The target is a 190-residue sequence, possibly a single domain, from the retrovirus-related Pol polyprotein of transposon TNT 1-94 in Amygdaloideae. Its binding site is built mostly from helices and presents a broad patch of leucine, isoleucine, valine and aromatic side chains, along with several acidic residues.

Target sequence: MASSFLKIRSLLGLLTIRLADDNFLKWSYHIESVLQGYELFGHFDDSSIPCCPVYRIQSVLSELTTAYKEWIRTDKALLSLLIASLFDEALEYVIGCKTARDAWINLSDRYASVSRGRINHLKTELQIAQKGGDSIERFLLHLKHLRDQLNAAGIKISDDDFIINALNGLPPEYDIIKTVLIARDTPLSL

The binder is a 63-residue minibinder that meets this site with its first two helices.

Starting sequence: DLMMQKMKELFLEYRDDILGNPDIWVKMLILADRFVDIHAAGGNPQAVYDEMAAYAREKRAQQ

This is the structural model for those sequences.
């Protein structure tokens, strides 16, 4: 009886990411990873089928099964846990939600496209950035800022990809260095 | 040009060290920018080359 509640109460300490406009992917991955580790994410993705709310007997009897009552208590605890992971601005999108899944869908609908658009913009900026007239230090700092923003949004840019983007942004006076560094990453097919 | 070829050979020699550590890569590019500026102005970038070589050697020894 108390084990599901105690499991969910212990999850409060694991929820260190609060949903904002720029971190939906990281927040959603964190929530999903934690809840899948405890076999609770089925409340969010409709894969947990509620146990029958009425036990069938020879007469018409409507009474909540113990399993159904436990599922409902778990779902309400998960809804509360999800709400605790929100900043105040996000709360308006979950007002009136009765299940954890309803809240999850509303938040996903509101924040996924905003976060995806920001991530795509940052990726494009990283790919097209050029040193131009800036110092090498200022250019590399700009790229680091873009990479840091992608990391905060939950997108990791590998050191290899970062270096390739930086080299591609260097002007022609760096071609001898670019040739040495980039050519080593070319497949042997040539 | 001999100095540009020496810089190319330095980067080739330490390619894996440079690509394996962003801090080494950043420092080597900063020094290379100074090297190229001196060379383009008609100066002798030998002192910058020696600094690049010493730094790369030091970082490889620390691994």
């Amino acid at each position: 009886m108390a084990s599901s509640f105690l499991k969910i109460r212990s999850l409060l300490g694991l929820l260190t990411i609060r949903l904002a406009d720029d971190n939906f992917l990281k927040w959603s991955y964190h929530i999903e990873s934690v809840l899948q580790g405890y076999e609770l994410f089925g409340h969010f993705d409709d894969s947990s089928i509620p146990c029958c709310p009425v036990y069938r007997i020879q007469s018409v009897l409507s009474e909540l099964t113990t399993a159904y009552k436990e599922w409902i208590r778990t779902d309400k605890a998960l809804l509360s846990l999800l709400i605790a992971s929100l900043f105040d601005e996000a709360l308006e999108y979950v007002i009136g939600c009765k299940t954890a899944r309803d809240a999850w869908i509303n938040l996903s609908d509101r924040y996924a496209s905003v976060s995806r658009g920001r991530i795509n913009h940052l990726k494009t900026e990283l790919q097209i950035a050029q040193k131009g007239g800036d110092s090498i230090e200022r250019f590399l700092l700009h790229l680091k800022h873009l990479r840091d923003q992608l990391n905060a949004a939950g997108i990791k840019i590998s050191d290899d990809d970062f270096i390739i983007n930086a080299l591609n942004g260097l002007p022609p006076e760096y071609d001898i260095i670019k040739t040495v560094l980039i050519a080593r990453d070319t497949p042997l097919s040539l | 040009d001999l100095m540009m070829q020496k810089m190319k050979e330095l980067f080739l020699e330490y390619r894996d060290d440079i690509l394996g550590n962003p801090d080494i890569w950043v420092k080597m590019l900063i020094l290379a920018d100074r090297f190229v500026d001196i060379h383009a102005a008609g100066g002798n970038p030998q002192a910058v080359y020696d600094e690049m070589a010493a730094y790369a050697r030091e970082k490889r020894a620390q691994q």

All structures here are models, and each verdict on binding is predicted from the modeled interface, not measured. Each round mutates the parent sequence, meaning the best design so far, and a variant becomes the new parent only if it ranks higher.

## Round 1: L19I

The L19I variant and the parent sequence are predicted to bind about equally well. In helix 1 of the binder, L19 rests against target I163 and L181, whereas isoleucine only grazes them. Binder P22 also loses contact with target D159, and binder W25 with target L167.

Isoleucine is as large and hydrophobic as leucine but branches closer to the backbone, which may explain its poorer reach. The contacts do not explain why the thinner packing has no clear cost. L19 stays.

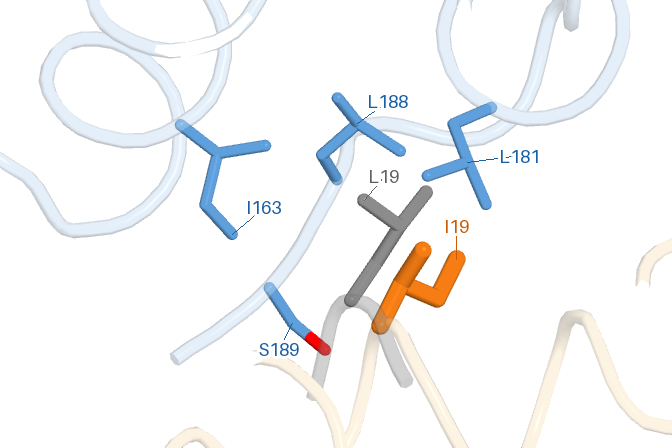
L19I is shown with the old side chain in gray, the new one in orange, and target I163, L181, L188 and S189 in blue. In every panel, a dashed line is a polar contact in that particular model; some don't hold up in repeat predictions, and the text doesn't count them.

## Round 2: K8L

K8L is predicted to be unfavorable for binding. Although lysine ends in a charge, its long carbon chain can pack like a hydrophobic residue, and binder K8 in helix 1 lies against target I176 and V180.

The leucine variant cannot be placed reliably on the target, so its contacts are unknown. Lysine may suit this spot because it can cover nonpolar surface while keeping its tip in water, something the shorter, wholly nonpolar leucine does less well. K8 is retained.

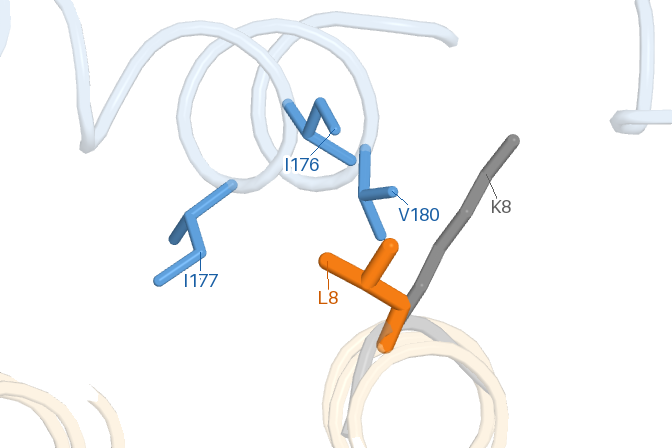
Binder mutation K8L is shown beside target I176, I177 and V180.

## Round 3: L12Y

The binder receives L12Y, and the predicted outcome for binding is essentially no change. L12, in helix 1, touches target V180. The model of the tyrosine variant is too uncertain to say where the ring goes. Tolerance of a larger side chain tentatively suggests spare room here, and the parent sequence stays as it is.

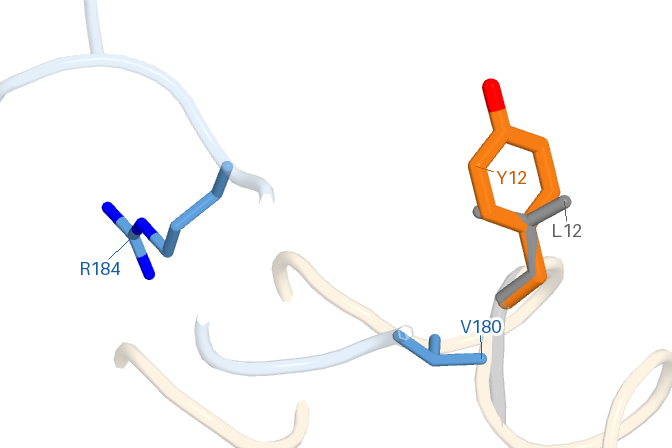
Binder mutation L12Y appears with target V180 and R184.

## Round 4: R15M and L29F

Judged against the parent sequence, the variant with R15M and L29F has a looser predicted hold on the target. Binder R15, in helix 1, lies against target V180 and L181 and hydrogen-bonds to their backbone. Binder L29, in helix 2, only brushes target I136, L140 and I177.

No dependable model of the new complex emerges. Methionine cannot donate arginine's hydrogen bonds, and phenylalanine may be too bulky for its place, but this round cannot separate the two effects. Neither mutation is kept.

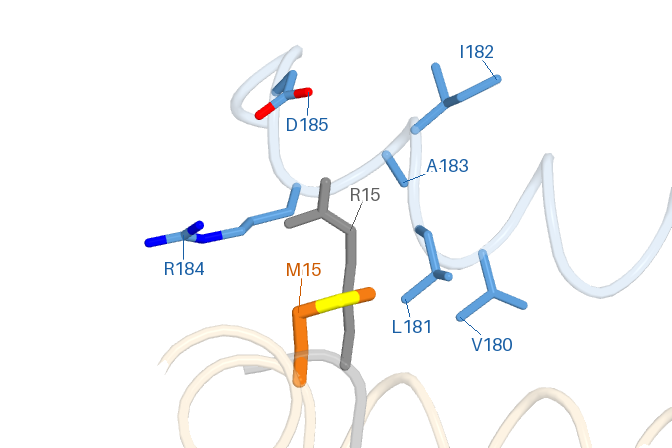
Binder mutation R15M is shown along the target stretch from V180 to D185.

## Round 5: F11W

Compared with the parent sequence, F11W produces roughly equivalent predicted binding. Binder F11, in helix 1, sits against target I177 and L181, and tryptophan keeps both partners. Elsewhere, binder M4 gains contact with target I176, while binder W25 loses target L167.

This hydrophobic surface appears to accept either aromatic side chain, and the gain and loss elsewhere may offset each other. F11 remains.

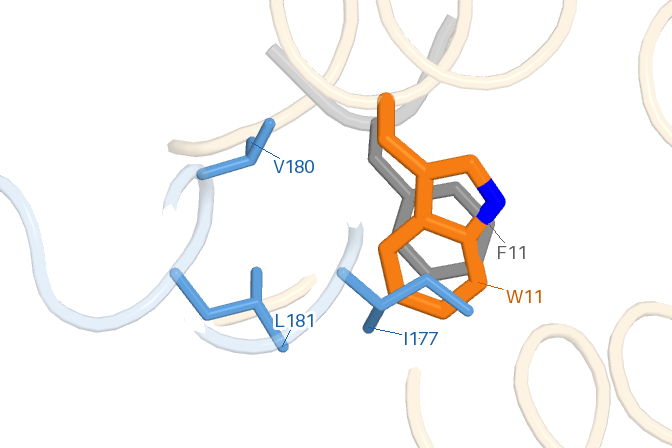
Binder mutation F11W is drawn with target I177, V180 and L181.

## Round 6: F11I

Set against the parent sequence, the F11I variant is predicted to bind more weakly. It removes the ring that covers target I177 and L181, and its own placement is uncertain. Since tryptophan is tolerated and isoleucine is not, hydrophobicity alone seems insufficient here. The position probably needs the reach and broad face of an aromatic side chain, and the parent keeps F11.

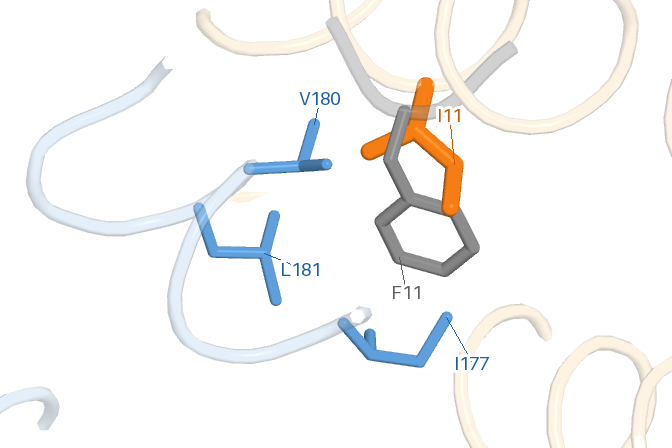
Binder mutation F11I is drawn with target I177, V180 and L181.

## Round 7: D33S

D33S is predicted to be strongly favorable for binding. Binder D33, in helix 2, contacts target I136 and Y174 and forms a hydrogen bond with Y174. Serine does all the same things, so these contacts alone do not explain the gain.

A plausible reason is charge. Aspartate is costly to strip of water beside a nonpolar side chain, and target E137 and E173 may repel it. Serine supplies the hydrogen bond from a smaller, neutral group. D33S is carried forward in the new parent sequence.

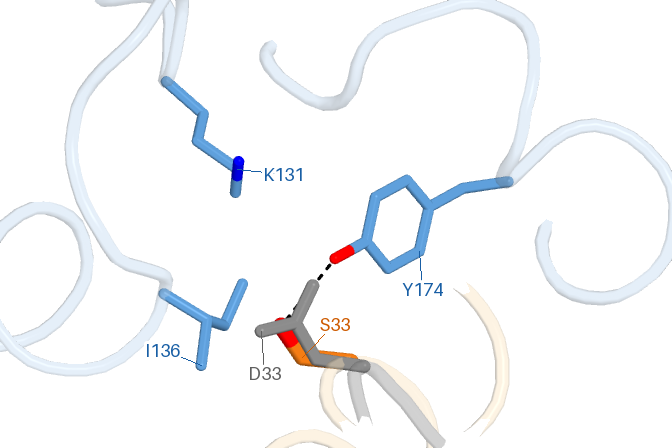
Binder mutation D33S is shown among target K131, I136 and Y174.

## Round 8: L12E

L12E is introduced into the new parent, and predicted binding comes out about the same. Glutamate touches target V180 just as leucine does, probably through its carbon stem, with the charge left in solvent. Together with the tyrosine result, this suggests that binder position 12 lies at an exposed edge of the interface. The mutation is not kept.

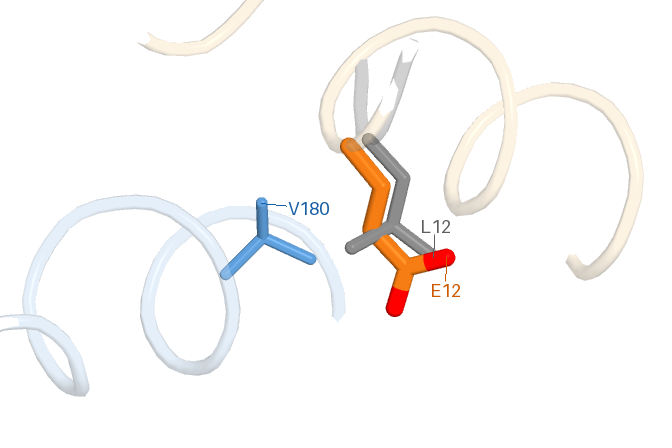
Binder mutation L12E appears next to target V180.

## Round 9: L29A

Relative to the parent sequence, the L29A variant's grip on the target is expected to be far looser. Binder L29 makes only glancing contacts in the starting design, but in the parent carrying S33 it nestles against target I136, L140 and Y174.

The alanine variant has no trustworthy modeled position. Trimming leucine to a methyl group would probably leave a hollow among these hydrophobic residues, so L29 looks like part of the interface core. It stays.

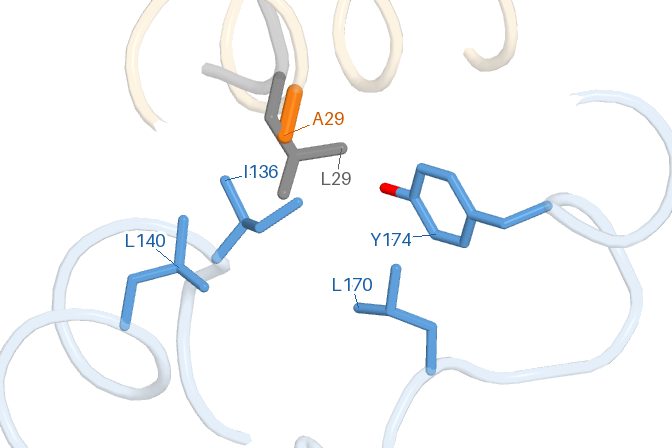
Binder mutation L29A is shown with target I136, L140, L170 and Y174.

## Round 10: F11V

F11V gives much looser predicted binding than the parent sequence. Valine touches target V180 and L181 but no longer reaches I177. Binder R15 also loses both its packing and its backbone hydrogen bond with target L181. A new salt bridge between binder R34 and target E137 evidently does not compensate.

As with isoleucine, a short branched side chain seems a poor substitute for the ring, which may also help hold its neighbor R15 in register. F11 is retained.

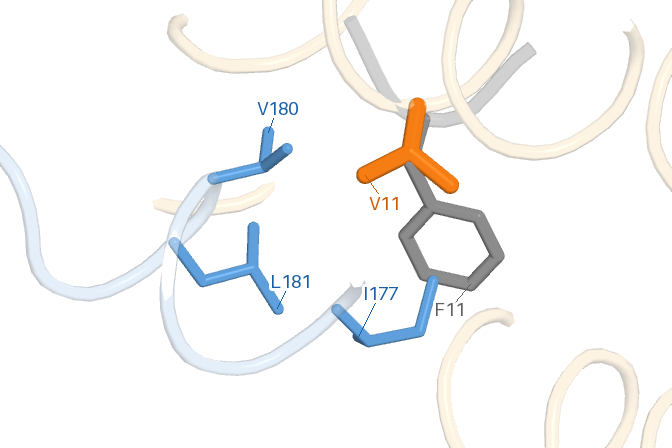
Binder mutation F11V is drawn with target I177, V180 and L181.

## Round 11: R15E and I18L

With R15E and I18L together, the variant is predicted to bind far more weakly than the parent sequence. In the parent, R15 hydrogen-bonds to the backbone of target V180 and L181, while I18, also in helix 1, just skims target L181.

The variant's contacts cannot be assigned with confidence. Glutamate cannot donate hydrogen bonds to backbone carbonyls, which makes R15E the likelier cause on chemical grounds, but I18L may contribute. Both are dropped.

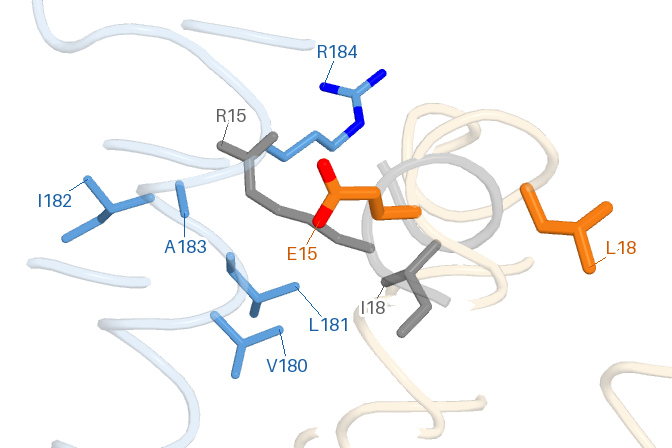
The binder variant with R15E and I18L is shown near target V180, L181, I182, A183 and R184.

## Round 12: L19W

L19W is computed to be unfavorable for binding. Tryptophan keeps leucine's contacts with target I163 and L181, adds target I164, and hydrogen-bonds to target D160. Meanwhile, binder R15 loses its hydrogen bond to the backbone of target L181.

Isoleucine, which matches leucine in size, is tolerated here, so the bulky ring may be nudging nearby interactions out of place. A side chain can gain contacts at the expense of the interface as a whole. L19 stays.

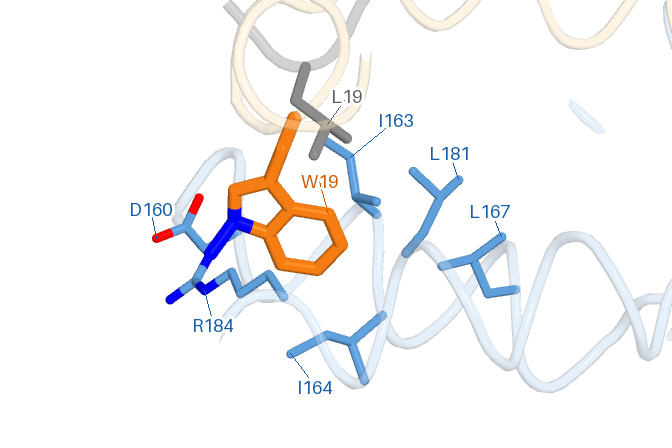
Binder mutation L19W appears with target D160, I163, I164, L167, L181 and R184.

## Round 13: R15L

The mutation R15L is made on its own, and the predicted result is a steep decline in binding. The variant yields no reliable bound arrangement. Leucine could in principle pack against target V180 and L181, but its side chain cannot hydrogen-bond to their backbone.

This round isolates binder position 15 and suggests that arginine's reach and hydrogen bonds matter. That reading fits both earlier double mutants, although it does not show that L29F or I18L is harmless. R15 is kept.

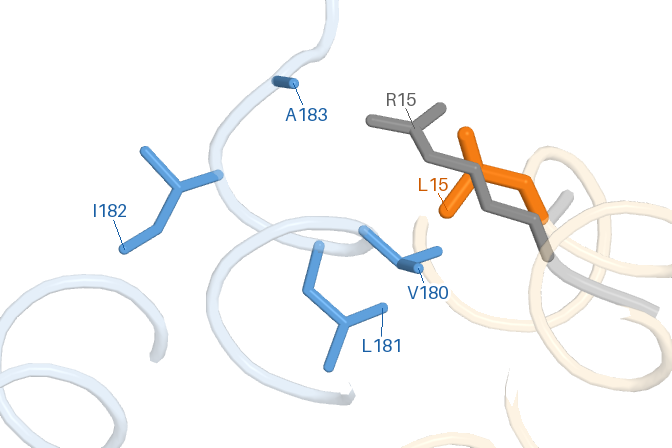
Binder mutation R15L is shown beside target V180, L181, I182 and A183.

## Round 14: V36I

Judged against the parent sequence, the V36I variant has a firmer predicted hold. Binder V36, in helix 2, contacts target E173, and isoleucine keeps that contact while extending to target Y174.

The extra carbon preserves valine's branched shape and probably fills a small space beside the tyrosine that binder L29 and S33 already engage. V36I joins D33S in the parent sequence.

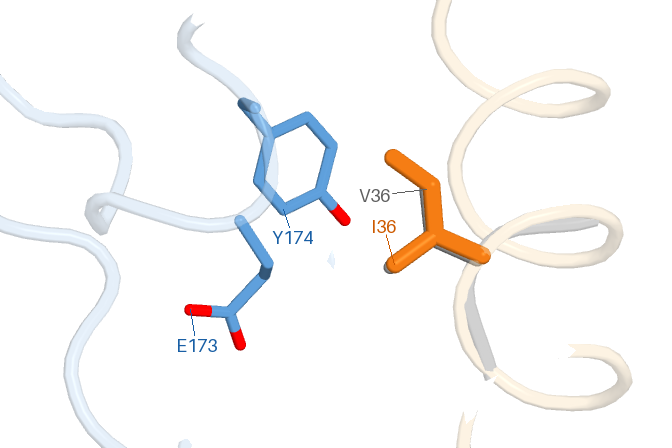
Binder mutation V36I is drawn with target E173 and Y174.

## Round 15: L12Q

L12Q leaves predicted binding about equal to that of the parent sequence. Glutamine maintains the contact with target V180, and binder I30 loses touch with target I136 at no evident cost. Aliphatic, aromatic, acidic and neutral polar residues all rank alike at binder position 12, as expected of a largely exposed site. The parent keeps L12.

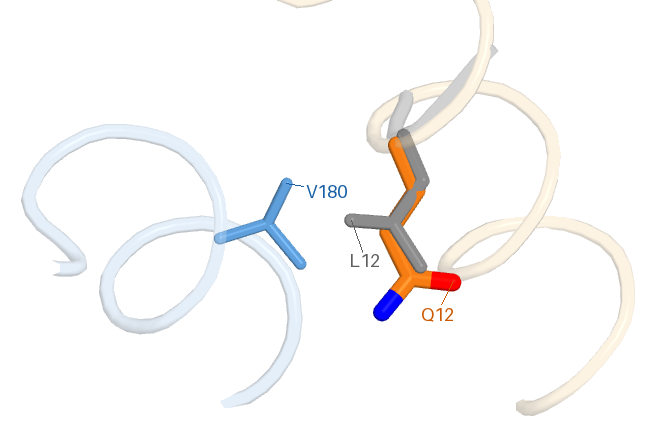
Binder mutation L12Q appears next to target V180.

## Round 16: P22L and W25F

Next to the parent sequence, the variant with P22L and W25F is predicted to bind more tightly. Both positions lie in binder helix 2. P22 touches only target D159, whereas leucine also reaches target F162 and I163. Phenylalanine keeps tryptophan's contacts with target I163, A166 and L167 but gives up L140. Elsewhere, binder I18 settles against target L181, and binder R15 stops packing against target V180 while keeping its hydrogen bonds.

A larger residue at 22 and a smaller one at 25 may share this hydrophobic surface better. Neither is tested alone, so the gain belongs to the pair, and both are carried forward.

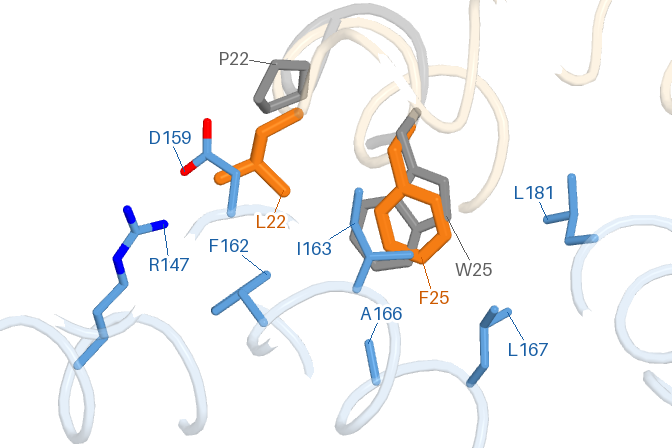
Binder mutations P22L and W25F are shown with target R147, D159, F162, I163, A166, L167 and L181.

## The highest-ranked design

The best design carries P22L, W25F, D33S and V36I. It is predicted to bind far better than the starting sequence, and its interface is modeled with confidence.

Final sequence: DLMMQKMKELFLEYRDDILGNLDIFVKMLILASRFIDIHAAGGNPQAVYDEMAAYAREKRAQQ

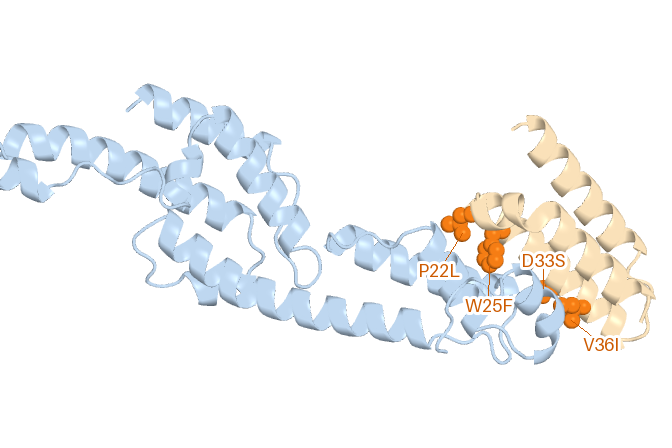
The whole final complex is shown with the target in pale blue, the binder in pale orange, and the side chains that differ from the start as orange spheres.

## What this target wants from a binder

On binder helix 1, the predictions favor an aromatic residue at position 11 to cover target I177 and L181, and arginine at 15 to hydrogen-bond to the backbone of target V180 and L181. They prefer lysine to leucine at 8, and a leucine-sized residue to tryptophan at 19. Position 12 accepts every side chain tried.

On binder helix 2, they favor leucine at 22 paired with phenylalanine at 25 around target I163, and leucine at 29 against target I136, L140 and Y174. Target Y174 is also best served by a small, neutral hydrogen-bonding serine at binder position 33 and by isoleucine at 36.

The models argue against short branched residues at 11, replacing the arginine at 15, shrinking 29 to alanine, and aspartate at 33. They also suggest caution with any mutation that gains new contacts while disturbing the hydrogen bonds between binder R15 and the target backbone.